User: The target is a bacterial oxidoreductase.

Target sequence: MIVNNAGLMTFKPILELEAEDRRRVLGVDLLGAFFFVREGFEHMRPGGAIVNVSSVHAVETSPLVAPYAAAKAALVSLTRPAALEGKARGLRVNAVLPGAIETPMLRENPNVKSGVEVIDPNFVGQPADLAAAIAFLASDDARVVQGAALVVDGGRLDRP

Starting minibinder sequence: MREFKIELYVNGERERVLTMIFGDDDDDALIREIIDRLVAAFRDHLGVDDDDIFEVNVVELNN

Expert: All structures and binding outcomes here are computed predictions, and none has been measured.

User: The first step is Ile21Leu in the binder. Does that make a stronger binder than the starting design, or a weaker one?

Expert: A weaker one, by prediction, so the starting design remains the parent. Ile21, on the binder's second strand, forms a backbone hydrogen bond with target Ala149 and packs against it. Leucine does both too, so the contacts don't explain the loss. Isoleucine's branching near the backbone may suit a strand better.

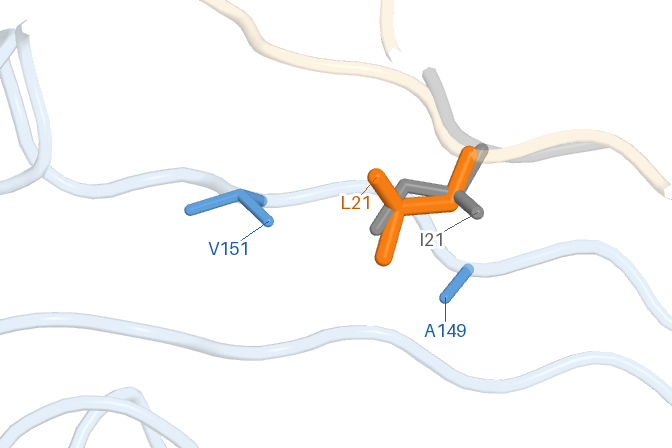
Ile21Leu beside target Ala149 and Val151, with the old side chain gray, the new one orange and target residues blue. Each close-up shows one of several predicted models, with close polar atoms joined by dashes; the text counts only contacts that most of the models share.

User: Does Leu18Phe tend to improve or spoil binding?

Expert: It tends to spoil predicted binding and is set aside. Leu18, on the same strand, rests against target Val152. Phenylalanine keeps that contact and reaches target Leu150 as well, but the rigid ring may fit less comfortably despite touching more.

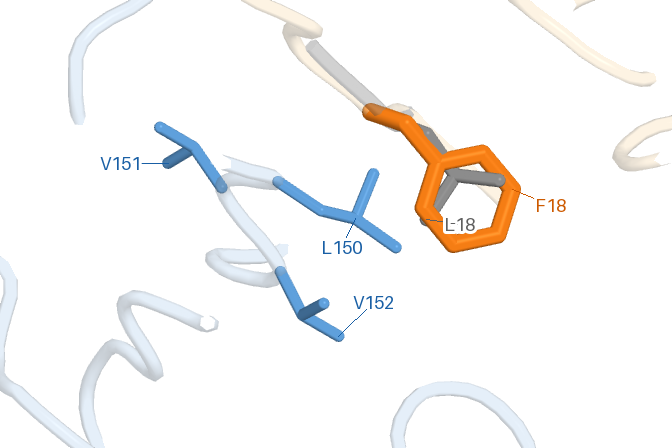
Leu18Phe with target Leu150, Val151 and Val152.

User: Does Arg14Tyr + Arg16Lys + Met20Leu + Arg37Trp improve affinity?

Expert: No, predicted affinity drops sharply, and the variant has no reliable placement on the target. In the parent, binder Arg14 and Arg16 form salt bridges with target Asp158 and Asp129. Binder Met20 meets target Val145 and Leu150, while Arg37, on the first helix, lies against target Phe136 and Asp141. Lost charge or added bulk could hurt, but no substitution can be singled out.

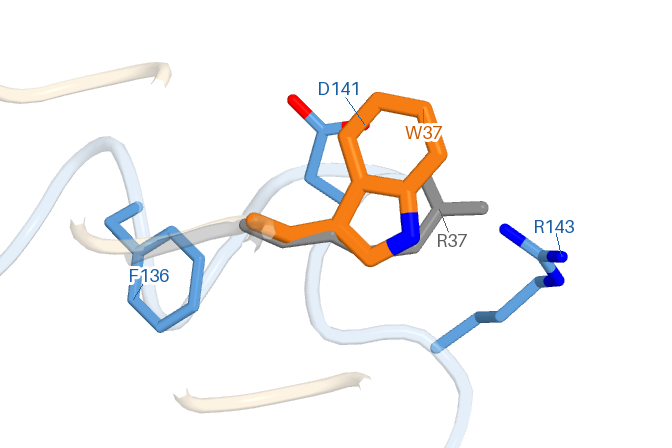
Arg37Trp near target Phe136, Asp141 and Arg143, with the variant laid onto the parent's pose.

User: Would Val17Ala + Phe42Arg + His45Arg + Leu61Phe count as affinity-maturing?

Expert: No, it severely erodes computed affinity, leaving the binding mode uncertain. Binder Val17 normally covers target Gly154 and Gly155, and Leu61 only grazes the target. On the binder's helix, Phe42 and His45 lie over a target helix bearing Ala128, Ala132 and Ala133. Long, charged arginines plausibly suit those small nonpolar residues poorly, though the other substitutions may contribute.

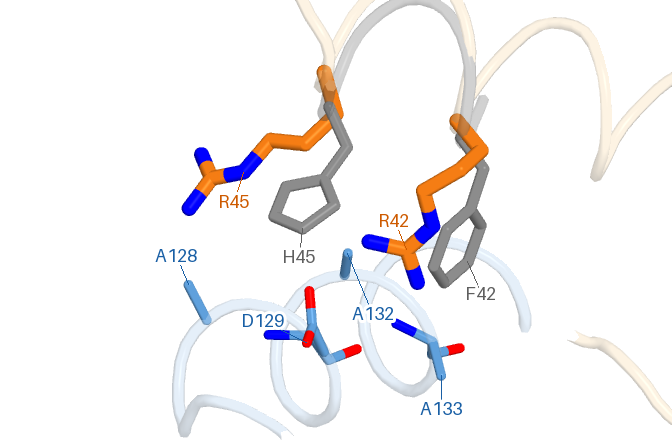
His45Arg and Phe42Arg near target Ala128, Asp129, Ala132 and Ala133, superimposed on the parent's pose.

User: Is the Gly23Pro variant stronger or weaker than the parent?

Expert: Stronger, in the prediction, and it becomes the new parent. Gly23, in the loop after the binder's second strand, only brushes target Gln146, Gly147 and Ala148. Proline settles against target Arg80, Gly147 and Ala148. Its ring supplies a packing surface that glycine lacks, and it may also stiffen the loop.

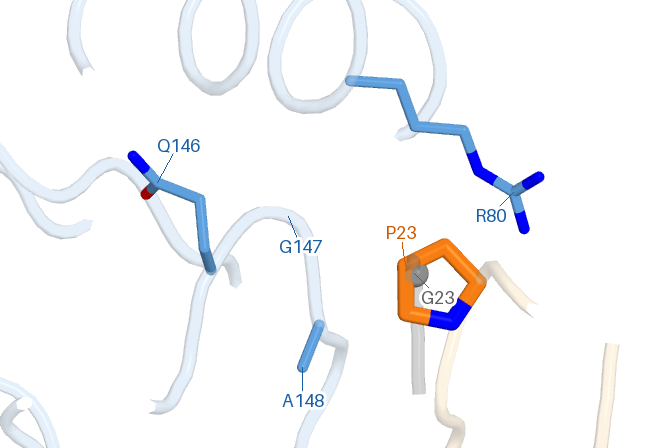
Gly23Pro with target Arg80, Gln146, Gly147 and Ala148.

User: Does Glu3Asn + Arg14Glu + Leu18Ile + Ile21Thr help or harm binding?

Expert: It is predicted to harm it badly, with no dependable pose. In this parent, binder Glu3 has no consistent contact and Arg14 just skims the target near Asp158, whereas Leu18 and Ile21 sit against target Val152 and Ala149. Disturbing that nonpolar strand surface, or putting an acid near target Asp158, could be responsible.

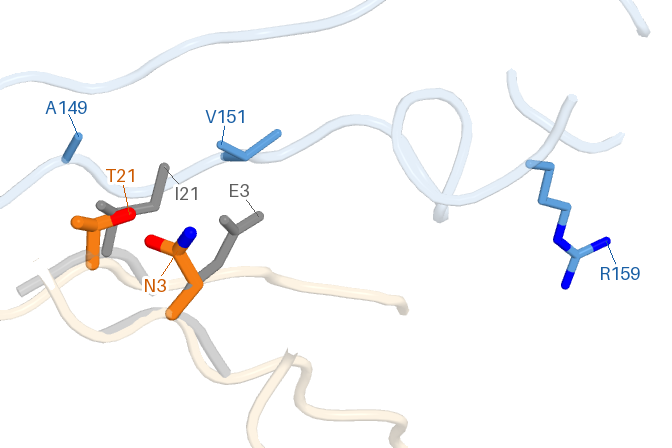
Ile21Thr and Glu3Asn with target Ala149, Val151 and Arg159.

User: Does Leu61Gln raise affinity?

Expert: No, predicted affinity is steady, and the parent keeps leucine. Leu61, near the binder's C-terminus, has no lasting contact, and glutamine only grazes target Asp158. Such a peripheral position seems to accept either a nonpolar or a polar side chain.

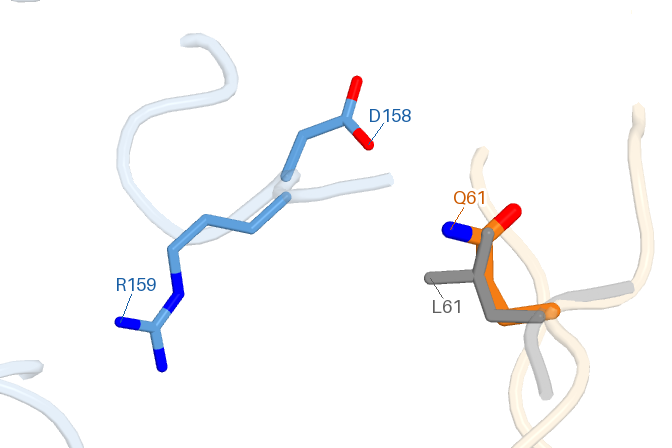
Leu61Gln with target Asp158 and Arg159.

User: Would Arg16Lys + Ile21Phe + Ala41Asn + Phe42Ile mature affinity?

Expert: No, modelled affinity falls steeply. Binder Lys16 loses the salt bridge to target Asp129, and Ile42 no longer holds target Ala132 and Ala133. Binder Phe21 keeps the backbone bond to target Ala149 and adds Val151, while Asn41 still meets target Phe136. Elsewhere, binder Leu18 loses target Val152, and Val17 shifts from target Gly154 toward Asp158. The damage is spread out, so its source is unclear.

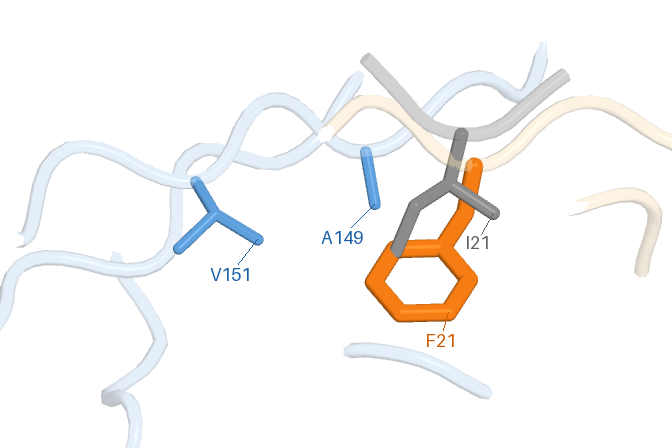
Ile21Phe with target Ala149 and Val151.

User: Which describes Met20Phe + Pro23Asp + Leu30Glu + Ala41Arg, stronger or weaker?

Expert: Far weaker, as predicted, and without a trustworthy pose. In the parent, binder Met20 touches target Leu150 and Pro23 sits by target Gly147, while Leu30 and Ala41 on the helix meet target Val144 and Phe136. The set enlarges position 20 and puts charges at the other, previously nonpolar, sites. Burying charges is usually costly, a likely but unisolated cause.

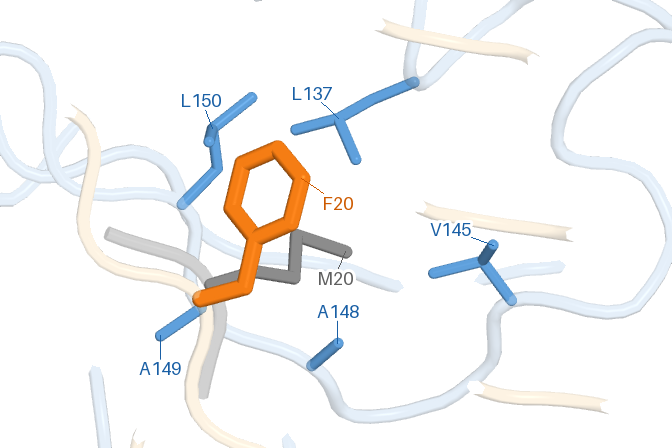
Met20Phe near target Leu137, Val145, Ala148, Ala149 and Leu150, overlaid on the parent's pose.

User: Does Lys5Arg tend to improve binding or spoil it?

Expert: It seems to do neither in the prediction, so the parent is unchanged. Lys5, on the binder's first strand, packs against target Asp158 and forms a salt bridge with it. Arginine loses the packing but keeps the bridge, suggesting that either positive side chain serves.

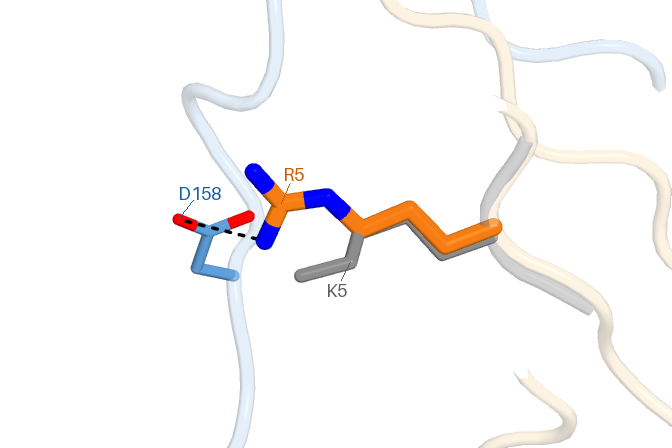
Lys5Arg with target Asp158.

User: Does Ile21Thr alone improve affinity?

Expert: No, predicted affinity drops a long way. Threonine keeps the backbone hydrogen bond to target Ala149 but no longer packs against that residue. Binder Pro23 also slips from target Arg80 and Ala148, while binder Met1 picks up Arg80. Threonine branches like isoleucine but is smaller and polar. Taken with the leucine result, this suggests that both shape and nonpolar bulk matter here.

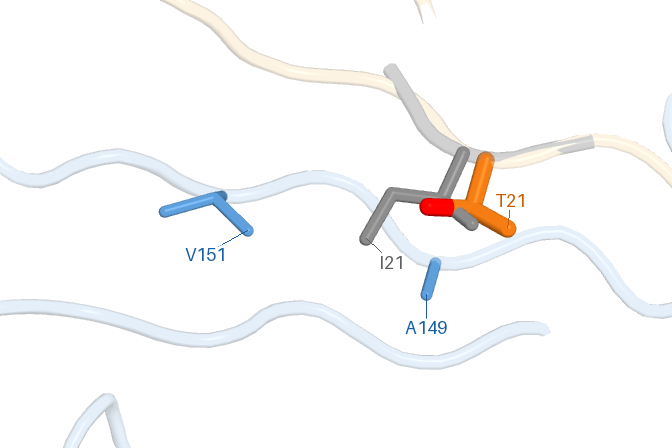
Ile21Thr with target Ala149 and Val151.

User: Is Leu18Ile + Met20Val + Pro23Glu + Leu38Asn an affinity-maturing change?

Expert: No, it greatly erodes expected affinity, and no convincing complex emerges. The parent's Leu18 and Met20 cover target Val152 and Leu150, and its helix residue Leu38 meets target Phe136 and Leu150. Shortening position 20 and making position 38 polar could undercut this hydrophobic cluster, but the proline and Leu18 change too, so the blame can't be apportioned.

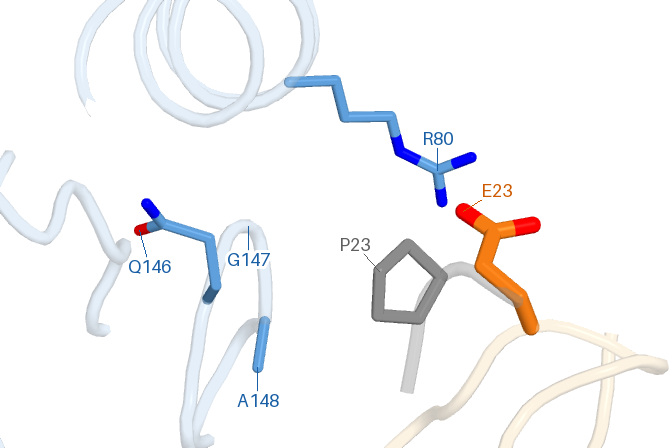
Pro23Glu near target Arg80, Gln146, Gly147 and Ala148, with the variant placed in the parent's pose.

User: Does His45Glu give a stronger binder or a weaker one?

Expert: A much weaker one, computationally, whose position on the target is unresolved. Binder His45 lies against target Ala128 and Ala132 and hydrogen-bonds to target Asp129. Glutamate removes the ring and would bring a negative charge next to that aspartate. Repulsion and lost packing are reasonable inferences, and this substitution is enough by itself to cause the fall.

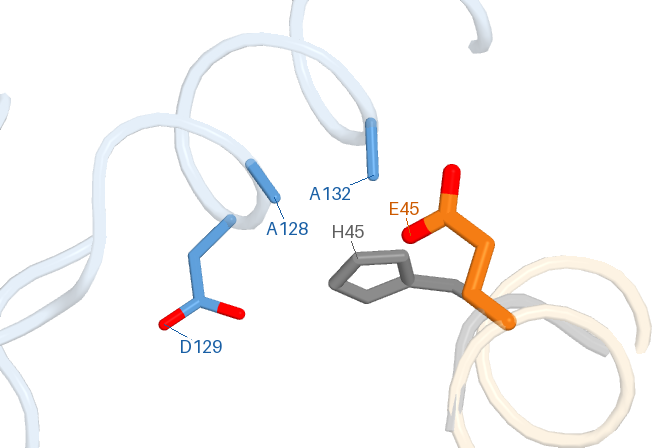
His45Glu near target Ala128, Asp129 and Ala132, laid onto the parent's pose.

User: Does Glu3Asp + Ile21Tyr + Leu30Ala + Leu38Phe help binding or spoil it?

Expert: It spoils predicted binding heavily, and the pose is unreliable. Binder Glu3 has no regular partner, but Ile21, Leu30 and Leu38 pack against target Ala149, Val144 and the Phe136 and Leu150 patch, respectively. Aromatic rings at 21 and 38 might crowd the interface while alanine at 30 leaves a gap, though these effects aren't separated.

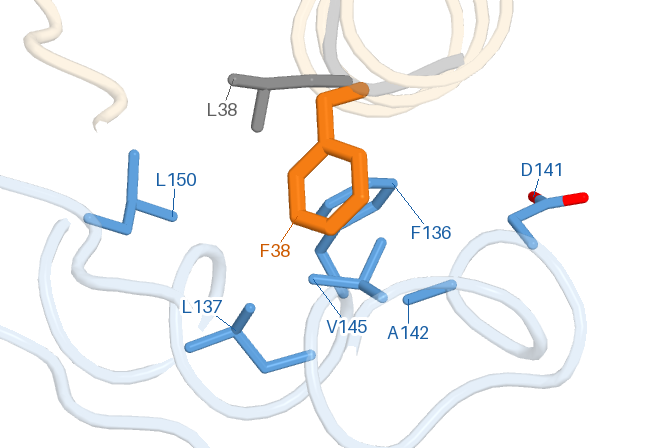
Leu38Phe near target Phe136, Leu137, Asp141, Ala142, Val145 and Leu150, superimposed on the parent's pose.

User: Does Asp50Pro improve affinity?

Expert: No, computed affinity holds level, and aspartate stays. Position 50 is in a binder loop where neither residue makes steady contact with the target. Unlike the proline at 23, this one seems to have no target surface to lean on.

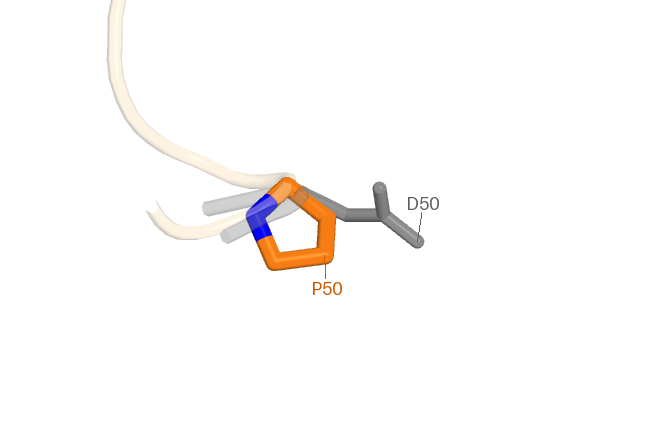
Asp50Pro, with no target residue close enough to be drawn.

User: Would Leu38Phe by itself mature affinity?

Expert: No, it erodes predicted affinity and is not kept. Phenylalanine meets target Phe136 and Leu150 just as leucine does, but its neighbors rearrange. Binder Met20 loses target Leu150, Val17 loses target Gly154, and Pro23 loses target Ala148. New contacts from binder Leu18 to target Leu150 and binder Phe42 to target Asp129 apparently don't compensate. The ring probably takes up too much room between the binder's helix and strand.

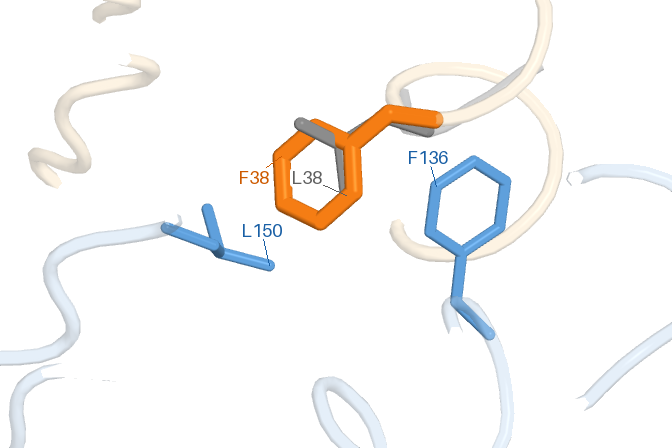
Leu38Phe with target Phe136 and Leu150.

User: Is Arg16Lys on its own stronger or weaker than the parent?

Expert: Neither, as it is predicted to bind about equally, so arginine remains. On the binder's second strand, lysine preserves both the packing and the salt bridge with target Asp129. The bridge's loss in the earlier set with Ile21Phe therefore probably depended on the accompanying substitutions.

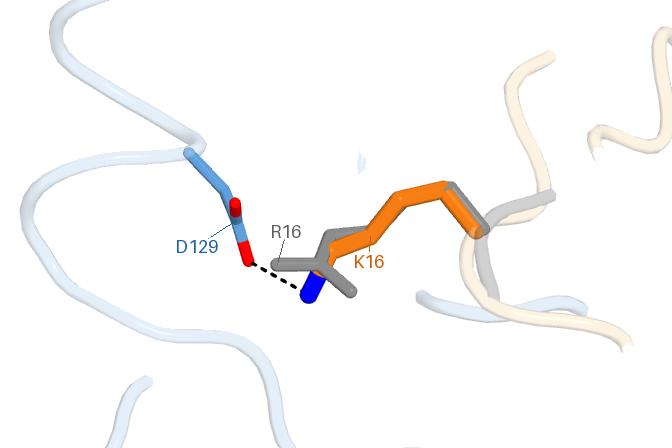
Arg16Lys with target Asp129.

User: Does Lys5Arg + Phe22Leu + Asp25Glu + Asp52Glu tend to improve or spoil binding?

Expert: It tends to improve predicted binding, and the whole set is carried forward. Binder Arg5 keeps the salt bridge to target Asp158. Leu22, on the second strand, lightly touches target Ala148, where phenylalanine had no steady contact, and the loop residues Glu25 and Glu52 have no regular target partners. Meanwhile, binder Pro23 loses target Arg80 and Ala148, and binder Ile34 loses target Val144. The contacts don't explain the gain. Lys5Arg was neutral alone, and the others aren't tested separately.

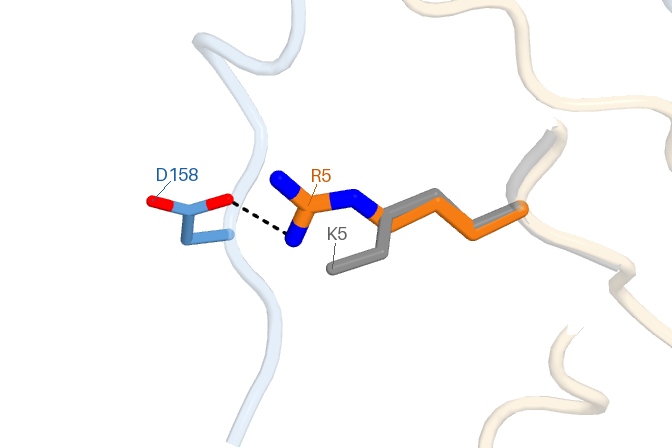
Lys5Arg with target Asp158.

User: Which design is best overall?

Expert: The one carrying Lys5Arg + Phe22Leu + Gly23Pro + Asp25Glu + Asp52Glu. It is predicted to bind better than the starting design, with a confidently modelled interface.

Final sequence: MREFRIELYVNGERERVLTMILPDEDDDALIREIIDRLVAAFRDHLGVDDDEIFEVNVVELNN

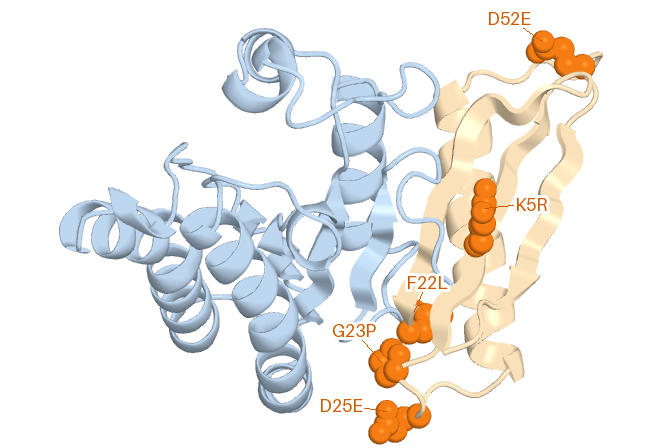
The final complex, with the target pale blue, the binder pale orange and side chains that differ from the start as orange spheres.

User: What does this target want from a binder?

Expert: The predictions favor a strand that pairs with the target's own, through backbone hydrogen bonds from binder Thr19 and Ile21 to target Val151 and Ala149. Along it, binder Val17, Leu18 and Met20 provide nonpolar cover. Position 21 prefers isoleucine to leucine or threonine, and 18 prefers leucine to phenylalanine. Proline at 23, against target Gly147, is the only substitution predicted to help on its own.

Beside the strand, the favored designs have a helix with a nonpolar face: binder Leu30 and Ile34 on target Val144 and Val145, Leu38 and Ala41 on target Phe136, and Phe42 on target Ala132 and Ala133. Binder His45 adds ring packing and a hydrogen bond to target Asp129.

At the edges, binder positions 5 and 16 pair with target Asp158 and Asp129, and lysine or arginine does equally well at either. Binder Arg37 bridges to target Asp141 in the final design.

The predictions argue against larger aromatic rings at 18 and 38, a small polar residue at 21 and an acid at 45. Charged or polar residues on the helix's nonpolar face also look unfavorable, though that evidence comes only from combined substitutions.